Client: How does a nanobody grip a site where exposed leucine, methionine and phenylalanine side chains lie among charged residues? My target is a YolD-like protein from Bacillales.

Target sequence: MAKTKTPTKKKEPKHPERDEFDLEEIANVLTEAMGEKQIKAFSIYKRDEPLEGTVANMDANTKLIHIKDRYMGIHKVHFLDILKVSDVE

Starting nanobody: EVQLVESGGGLVQPGGSLTLSCAASGFTISHELMAWYRQAPGKKRELVAGIDNDGDTDYMDSVKGRFTISRDNAKNSVYLQMNSLRAEDTAVYYCATFLMTSKTIRLVWGQGTLVTVSS

Here is the predicted structure of the unmutated complex.
Amino acid sequence: MAKTKTPTKKKEPKHPERDEFDLEEIANVLTEAMGEKQIKAFSIYKRDEPLEGTVANMDANTKLIHIKDRYMGIHKVHFLDILKVSDVE
Amino acid sequence: EVQLVESGGGLVQPGGSLTLSCAASGFTISHELMAWYRQAPGKKRELVAGIDNDGDTDYMDSVKGRFTISRDNAKNSVYLQMNSLRAEDTAVYYCATFLMTSKTIRLVWGQGTLVTVSS
């Protein structure tokens, strides 16, 4: 659904606006990817390049998803900041 | 058992007011973003209002200034105060959250409560 807003200077939100159906899809994909140790590509709010890796942990208190890349680096990304989860190949 | 139970819906005249309640059980809402959605017959479900764990709120444009979302963590409940109701607000209203564990994220919502705005 497209949104049209009056052109004014706005306080930047903590997280992007999200569609419930997109969030439910992402939640399901993250859950499956963690349980099956799938490698995925993650499109992340305010990052230009997708992050590739596996879901290593989910922190229920902070809502941070721990993504391990192929170089063993850990990226902690808020669930609401994950815009899309795609297959790598 | 995880559950969300909405209440407070009913028939109200245009311009009237109604307070919806959402009681959570089986989990504590203190860390959760809680939201109200609504769905009118034949229409897509839409986000009405949200409130995060810090108390920051957000509203769809058509309800700003008329609806107020609030939370009471001690009562494990979320509320939606609806004022200046219009026919377009007629819908089933659902309370919802994305409940995360160390292994899963799932959408939880209740059965809904019907709000009818009619003269």
């Amino acid at each position: 659904m497209a949104k049209t807003k009056t052109p004014t200077k706005k306080k930047e939100p903590k997280h992007p606006e999200r569609d419930e159906f997109d969030l439910e899809e992402i939640a399901n994909v993250l859950t499956e990817a963690m349980g099956e140790k799938q490698i995925k590509a993650f499109s992340i709010y305010k990052r230009d390049e997708p992050l590739e890796g596996t879901v290593a942990n989910m922190d229920a208190n902070t809502k941070l998803i721990h993504i391990k890349d192929r170089y063993m680096g850990i990226h902690k990304v808020h669930f609401l900041d994950i815009l899309k989860v795609s297959d790598v190949e | 058992e995880v559950q969300l139970v909405e209440s407070g819906g009913g028939l109200v005249q245009p311009g009237g007011s109604l307070t919806l309640s959402c009681a959570a059980s089986g989990f504590t809402i203190s860390h959760e973003l809680m939201a109200w959605y609504r769905q009118a017959p034949g229409k897509k479900r839409e986000l009405v209002a949200g409130i995060d764990n810090d108390g920051d709120t957000d509203y769809m444009d058509s309800v700003k200034g008329r609806f107020t979302i609030s939370r009471d963590n001690a009562k494990n409940s979320v509320y939606l105060q609806m004022n200046s109701l219009r026919a377009e607000d007629t819908a089933v209203y659902y309370c919802a959250t994305f409940l995360m564990t160390s292994k899963t994220i799932r959408l939880v919502w209740g059965q809904g409560t019907l709000v009818t705005v009619s003269s």

Consultant: It has to cover the greasy surface while leaving the charges paired or in water. Every structure and binding effect here is a model's prediction, plausible but not measured. Numbering is sequential along each chain.

At the start, CDR3 residues Phe98, Met100 and Ile105 cover the hydrophobic patch around target Phe79. Binder Glu32 and Arg45 pair with target Lys63 and Glu20, respectively, and CDR2 aspartates meet target Lys14. Each variant is compared with the best design so far, its parent.

Client: What does Ile105Val do? The isoleucine lies against target Ala27, Leu30, Met58 and Phe79, with a backbone hydrogen bond to Thr31.

Consultant: Predicted affinity increases, and this becomes the parent. Valine keeps those contacts, while new hydrogen bonds join the backbones of binder Ser102 and target Met58, and link binder Trp109 to target Glu24. One carbon fewer may let the loop settle better.

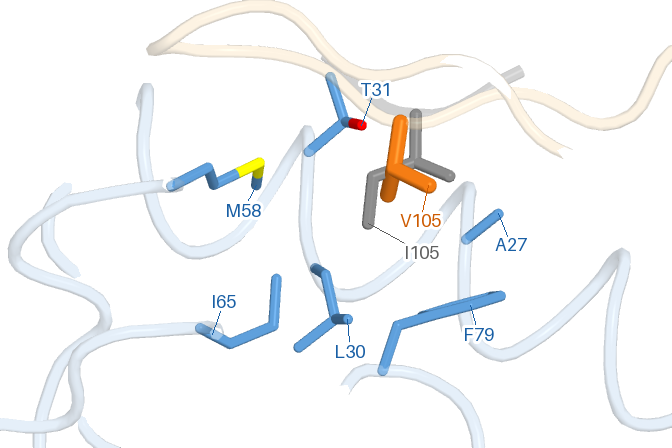
Ile105Val near target Ala27, Leu30, Met58 and Phe79, with the old side chain gray, the new one orange and target residues blue. Here and below, any dashes link polar atoms that lie close in one sampled model; the text follows the consensus of the predictions, so the two can differ.

Client: And Lys103Ser with Leu107Phe, both in CDR3? The lysine grazes target Thr31, Met34 and Met58; the leucine rests on target Leu23, Glu24 and Phe79.

Consultant: The pair is predicted to impair binding and is dropped. Ser103 contacts target Met34 and Phe107 keeps leucine's partners, but binder Val105 loses target Leu30. The ring may nudge the loop aside.

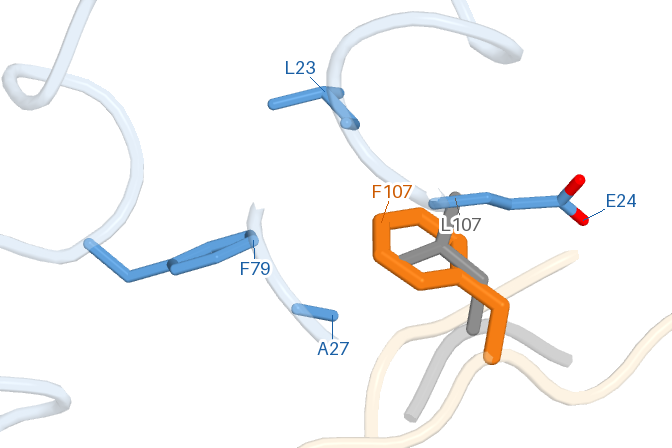
Leu107Phe beside target Leu23, Glu24 and Phe79.

Client: What about Met100Glu with Ser102Ile? The methionine sits among target Met58, Ala60, Lys63 and Ile65, and the serine makes that backbone bond to Met58.

Consultant: A large predicted loss, with no reliable placement of the binder. Burying a carboxylate in a mostly nonpolar patch is a likely cost, though the branched isoleucine could also disturb the loop.

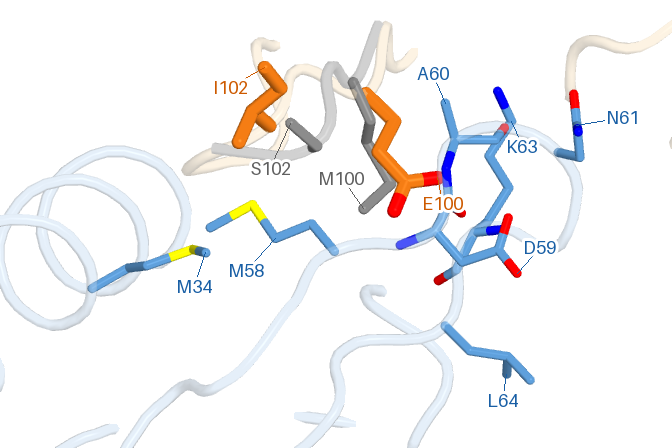
Met100Glu and Ser102Ile laid onto the parent's pose, near target Met58, Ala60 and Lys63.

Client: Suppose Leu107Phe comes alone, replacing the leucine against target Leu23, Glu24 and Phe79.

Consultant: It is inferior by the score. The ring has the same partners, and binder Val105 again parts from target Leu30. Phenylalanine is therefore enough to cause that disturbance in this parent, perhaps through its bulk.

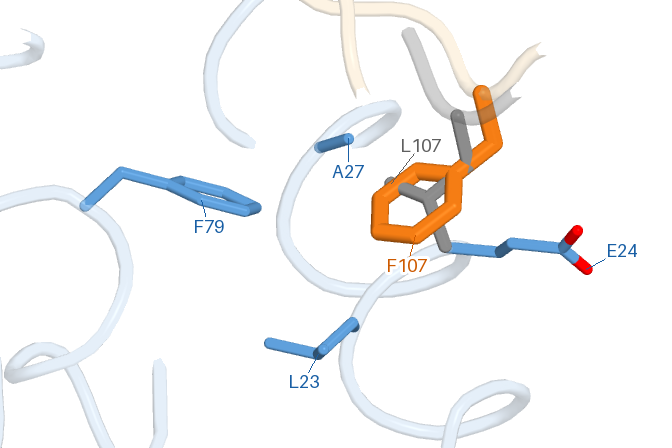
Leu107Phe with target Leu23, Glu24, Ala27 and Phe79.

Client: And Leu33Glu together with Leu107Phe? Leu33, in CDR1, only brushes target Leu80, while Leu107 has the contacts just described.

Consultant: This is predicted to improve binding, and both mutations are carried forward. Glu33 hydrogen-bonds to target His78, and Phe107 contacts target Leu23 and Glu24. Binder His31 gains a backbone hydrogen bond to target Lys63, while binder Lys44 and Phe98 reach target Asp19 and His78, respectively. Comparison with Leu107Phe alone credits Glu33, probably because a polar bond replaces a marginal contact.

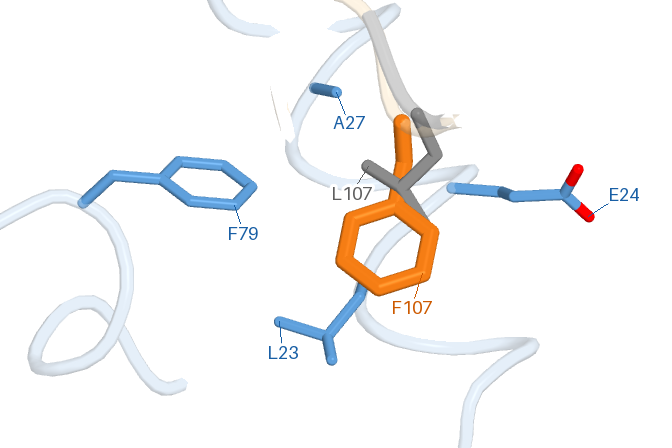
Leu107Phe amid target Leu23, Glu24, Ala27 and Phe79.

Client: How do Met100Ile, Thr104Ser and Phe107Leu fare together? Met100 touches target Met58, Ala60, Lys63 and Ile65; Thr104 touches target Thr31; Phe107 touches target Leu23 and Glu24.

Consultant: Predicted affinity decreases. Ser104 keeps target Thr31 and Leu107 adds target Phe79, but Ile100 misses target Ile65. The binder also loses its Ser102 backbone bond and the recent Lys44 and Phe98 contacts. Isoleucine may lack methionine's reach, although no mutation is isolated here.

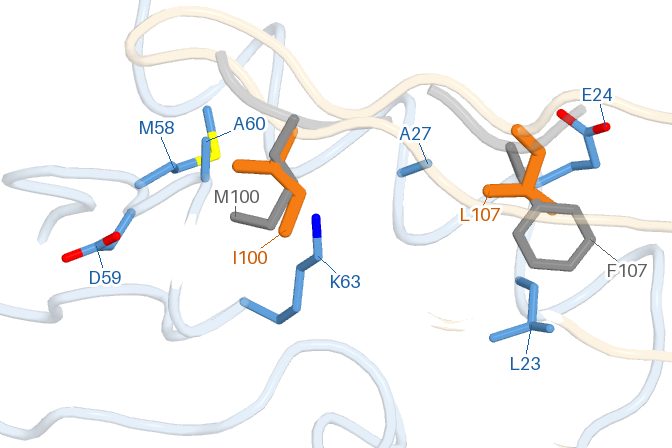
Met100Ile and Phe107Leu near target Leu23, Glu24, Met58 and Ala60.

Client: What of Asp56Tyr with Lys103Trp? In this parent the CDR2 aspartate has no stable partner, and the lysine skims target Thr31, Met34 and Met58.

Consultant: They are predicted to be strongly deleterious. Tyr56 grazes target Pro13, Trp103 leans on target Met34, and binder His31 loses its bond to target Lys63. These modest changes do not explain so large a drop.

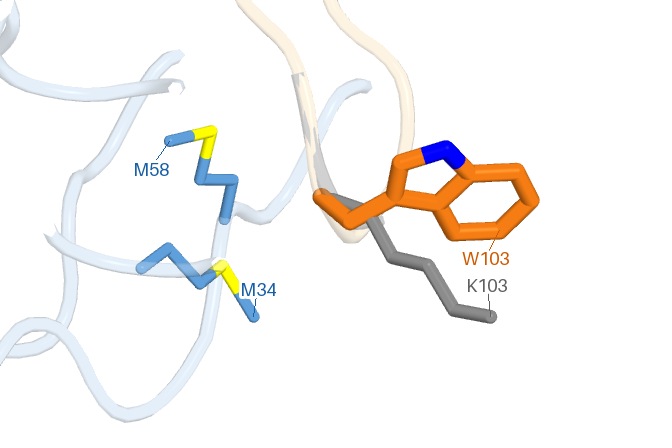
Lys103Trp beside target Met34 and Met58.

Client: Phe107Tyr adds a hydroxyl to the ring lying against target Leu23 and Glu24. What follows?

Consultant: A predicted loss, so phenylalanine stays. Tyrosine contacts target Leu23 and Phe79 but leaves Glu24, while binder Lys44 and Phe98 lose target Asp19 and His78. Accommodating the hydroxyl may reposition the ring.

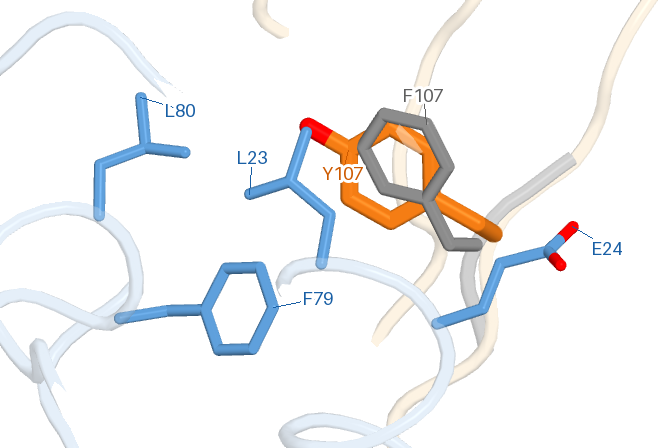
Phe107Tyr among target Leu23, Glu24, Phe79 and Leu80.

Client: And Val105Ala? Valine sits among target Ala27, Leu30, Met58 and Phe79, its backbone bonded to Thr31.

Consultant: Predicted affinity decreases sharply, and no dependable complex emerges. A lone methyl group probably leaves this hydrophobic hollow underfilled.

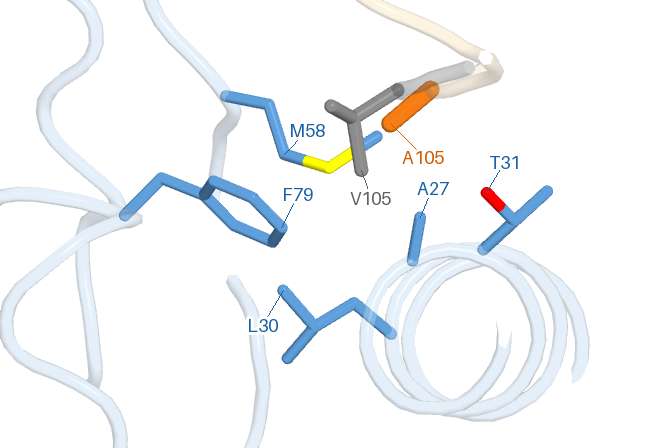
Val105Ala with target Ala27, Leu30, Thr31, Met58 and Phe79.

Client: Take Thr104Ser, Val105Pro and Phe107Leu. Threonine meets target Thr31, valine occupies that hollow, and phenylalanine meets target Leu23 and Glu24.

Consultant: The variant is far inferior by the score, and its binding geometry is uncertain. Proline restricts the backbone and has no amide hydrogen, so it could disrupt the bond to target Thr31, but the other mutations may contribute.

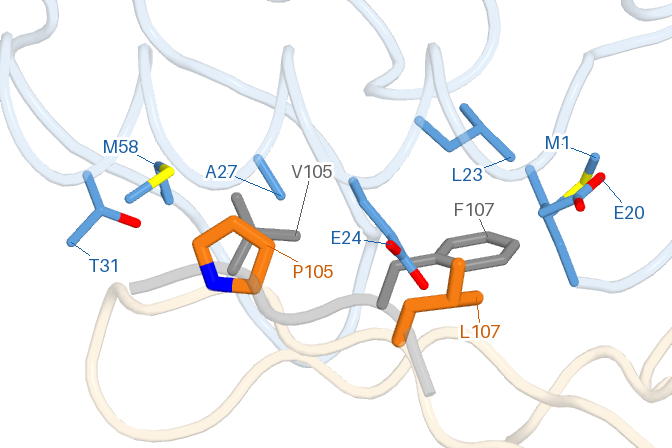
Val105Pro and Phe107Leu near target Leu23, Ala27, Thr31 and Met58.

Client: What about Phe98Ile, Lys103Ser and Thr104Ser? Phe98 lies against target Lys63, His78, Phe79 and Leu80. Lys103 still skims target Thr31, Met34 and Met58, and Thr104 contacts target Thr31.

Consultant: A predicted gain, and all three enter the parent. Ile98 keeps the ring's partners except His78, Ser103 meets target Met34, and Ser104 only brushes target Thr31 and Met58.

The binder shifts. Its framework Lys44 trades target Asp19 for Glu17 and Arg18, and its Arg45 bonds backbone to backbone with target Arg18. Binder His31 and Glu33 lose their hydrogen bonds. Smaller CDR3 side chains may permit this new seating, but none can be credited alone.

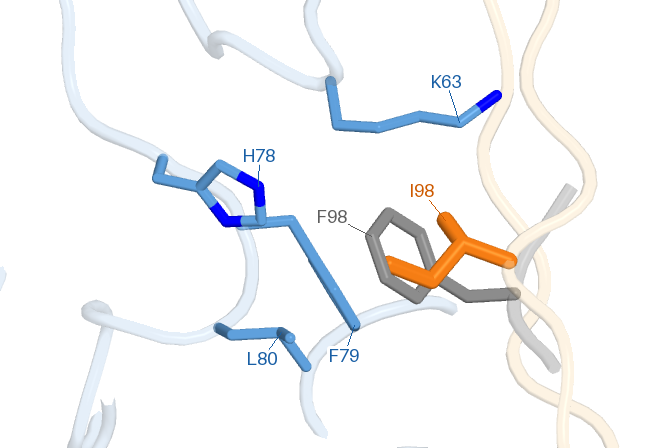
Phe98Ile beside target Lys63, His78, Phe79 and Leu80.

Client: How about Asp58Glu, Met100Ile and Val105Ala? Binder Asp58, in CDR2, forms a salt bridge with target Lys14. Met100 reaches target Ile65 and its neighbors, and Val105 fills its hollow.

Consultant: They are predicted to impair binding severely. Glu58 hardly reaches target Lys14, Ile100 loses target Ile65, and Ala105 retains only target Ala27 and the Thr31 bond. The binder moves, regaining hydrogen bonds from its Glu33 and Trp109 but releasing target Glu17 and Arg18. Poorer hydrophobic filling and the broken salt bridge could both matter.

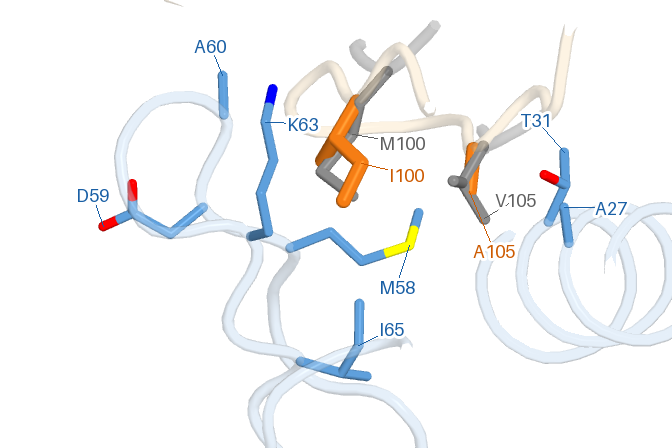
Met100Ile and Val105Ala near target Ala27, Met58, Ala60 and Ile65.

Client: And Asp56Ser, Ser104Arg and Val105Thr? Asp56 now pairs with target Lys3, Ser104 grazes target Thr31 and Met58, and Val105 has its usual nonpolar partners.

Consultant: A large predicted loss, without a trustworthy bound structure. Threonine resembles valine in shape but would put a hydroxyl in greasy surroundings. Removing a salt bridge and adding a bulky arginine are also possible causes.

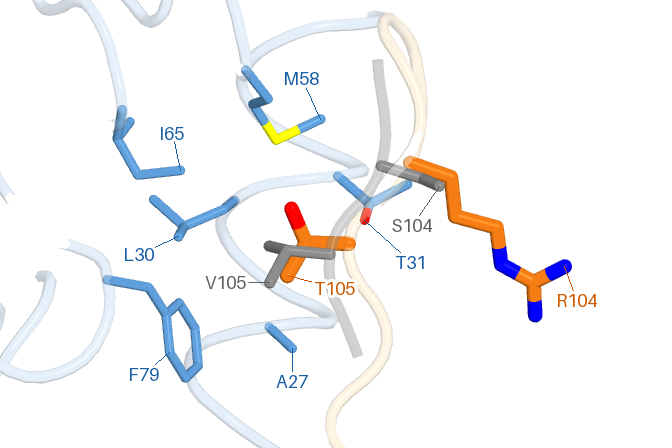
Val105Thr and Ser104Arg with target Ala27, Leu30, Thr31 and Met58.

Client: What does Phe107Leu do by itself, now that the ring rests on target Leu23 and Phe79?

Consultant: Predicted affinity decreases greatly. Leucine keeps both partners, and binder Glu33 and Ser104 engage target His78 and Thr31, but the framework lets go of target Glu17 and Arg18. Leucine is favored in an earlier parent, so the preference depends on context. Here the ring may support the shifted orientation.

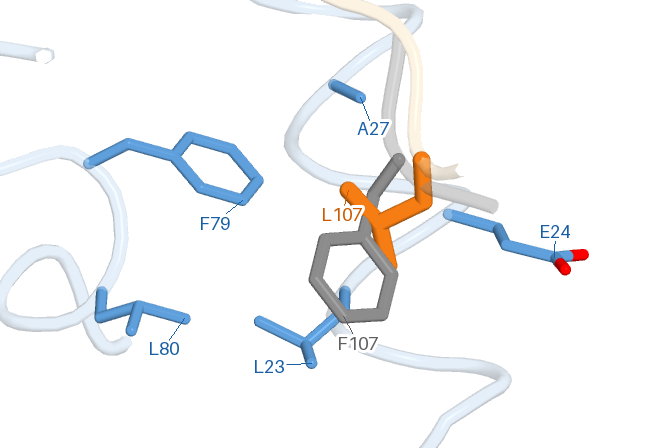
Phe107Leu beside target Leu23, Phe79 and Leu80.

Client: And Met100Ile paired with Phe107Leu? The methionine contacts target Met58, Ala60, Lys63 and Ile65, and the ring contacts target Leu23 and Phe79.

Consultant: The pair is far inferior by the score. Ile100 again misses target Ile65, while Leu107 adds target Glu24. The binder repositions, recovering its Glu33 and Trp109 hydrogen bonds but losing target Glu17 and Arg18. Since Phe107Leu alone brings a large predicted loss, isoleucine's share is unclear.

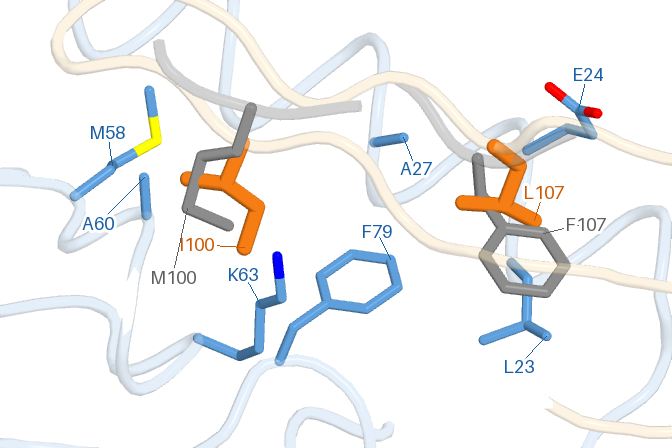
Met100Ile and Phe107Leu among target Leu23, Met58, Ala60 and Phe79.

Client: What happens with His31Asn and Ser103Tyr? The CDR1 histidine now lacks a consistent partner, and the serine touches target Met34.

Consultant: The variant is predicted to be about neutral, so the parent stays. Asn31 finds no lasting partner either, and Tyr103 keeps target Met34. Both positions probably have room for these replacements.

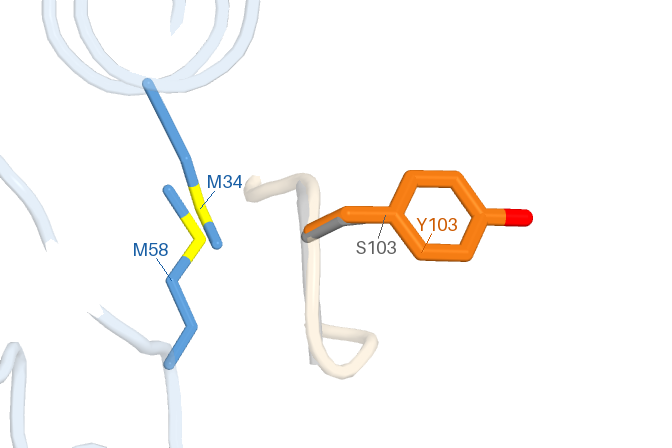
Ser103Tyr near target Met34 and Met58.

Client: What does Val105Tyr do? The valine still sits among target Ala27, Leu30, Met58 and Phe79, with its backbone bond to Thr31.

Consultant: Predicted affinity decreases steeply, and the binder cannot be placed with confidence. The phenol ring is probably too large for a hollow where even isoleucine is predicted to fare worse than valine.

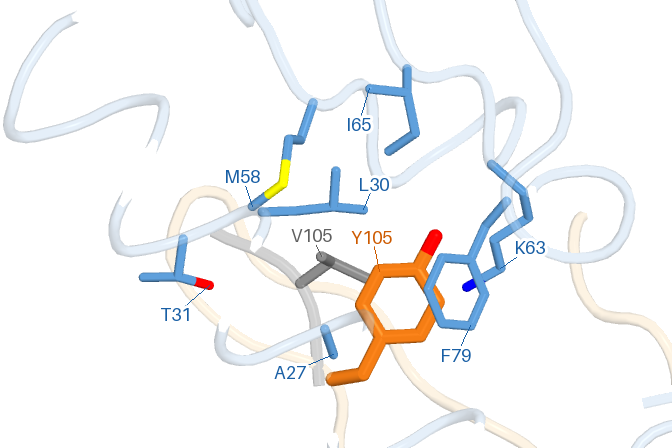
Val105Tyr among target Ala27, Leu30, Met58 and Phe79.

Client: And Ser102Asn with Ser104Ala? Ser102 shares a backbone hydrogen bond with target Met58, and Ser104 lightly touches target Thr31 and Met58.

Consultant: They are predicted to be strongly deleterious. Asn102 loses the bond and only skims target Met34, Asn57 and Met58, while Ala104 settles against target Thr31. The binder shifts, bonding its Trp109 to target Glu24 but leaving Glu17 and Arg18. Serine at 102 may favor the loop shape needed for backbone pairing, though the two mutations are not separated.

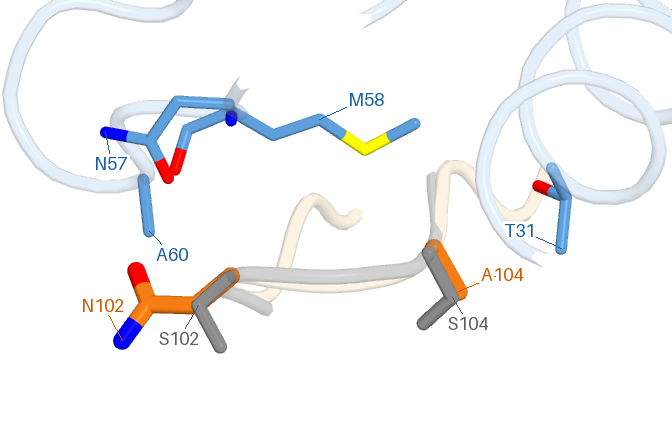
Ser102Asn and Ser104Ala near target Thr31, Asn57, Met58 and Ala60.

Client: Which design comes out best overall?

Consultant: The current parent, carrying Leu33Glu, Phe98Ile, Lys103Ser, Thr104Ser, Ile105Val and Leu107Phe. It is far superior to the start by the score, and its interface is predicted with confidence.

Final nanobody: EVQLVESGGGLVQPGGSLTLSCAASGFTISHEEMAWYRQAPGKKRELVAGIDNDGDTDYMDSVKGRFTISRDNAKNSVYLQMNSLRAEDTAVYYCATILMTSSSVRFVWGQGTLVTVSS

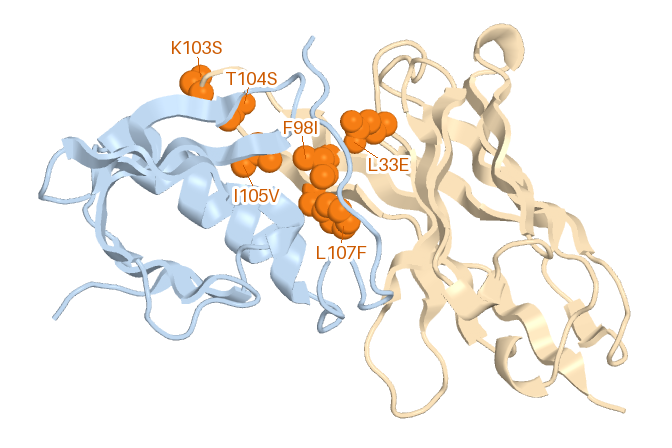
The whole final complex, with the target pale blue, the binder pale orange and the side chains that differ from the start as orange spheres.

Client: So what does this target want from a binder?

Consultant: The predictions favor a closely fitted hydrophobic CDR3. Binder position 105 is best served by valine, set among target Ala27, Leu30, Met58 and Phe79. Methionine at 100 reaches target Ile65, which isoleucine misses, and Ile98 covers target Phe79 and Leu80. At 107, phenylalanine against target Leu23 is preferred in the later parents, although leucine wins in an earlier one.

Around that core, the favored design keeps binder Ser102 paired with the backbone of target Met58, and framework Lys44 and Arg45 against the target loop from Glu17 to Glu20. Binder Glu32, Asp56 and Asp58 pair with target Lys63, Lys3 and Lys14, respectively.

The predictions argue against alanine or tyrosine at 105, and against tyrosine at 107 or, in the final design, leucine there. With less certainty, because other mutations accompany them, they also disfavor proline or threonine at 105, glutamate or isoleucine at 100, and side chains larger than serine at 102.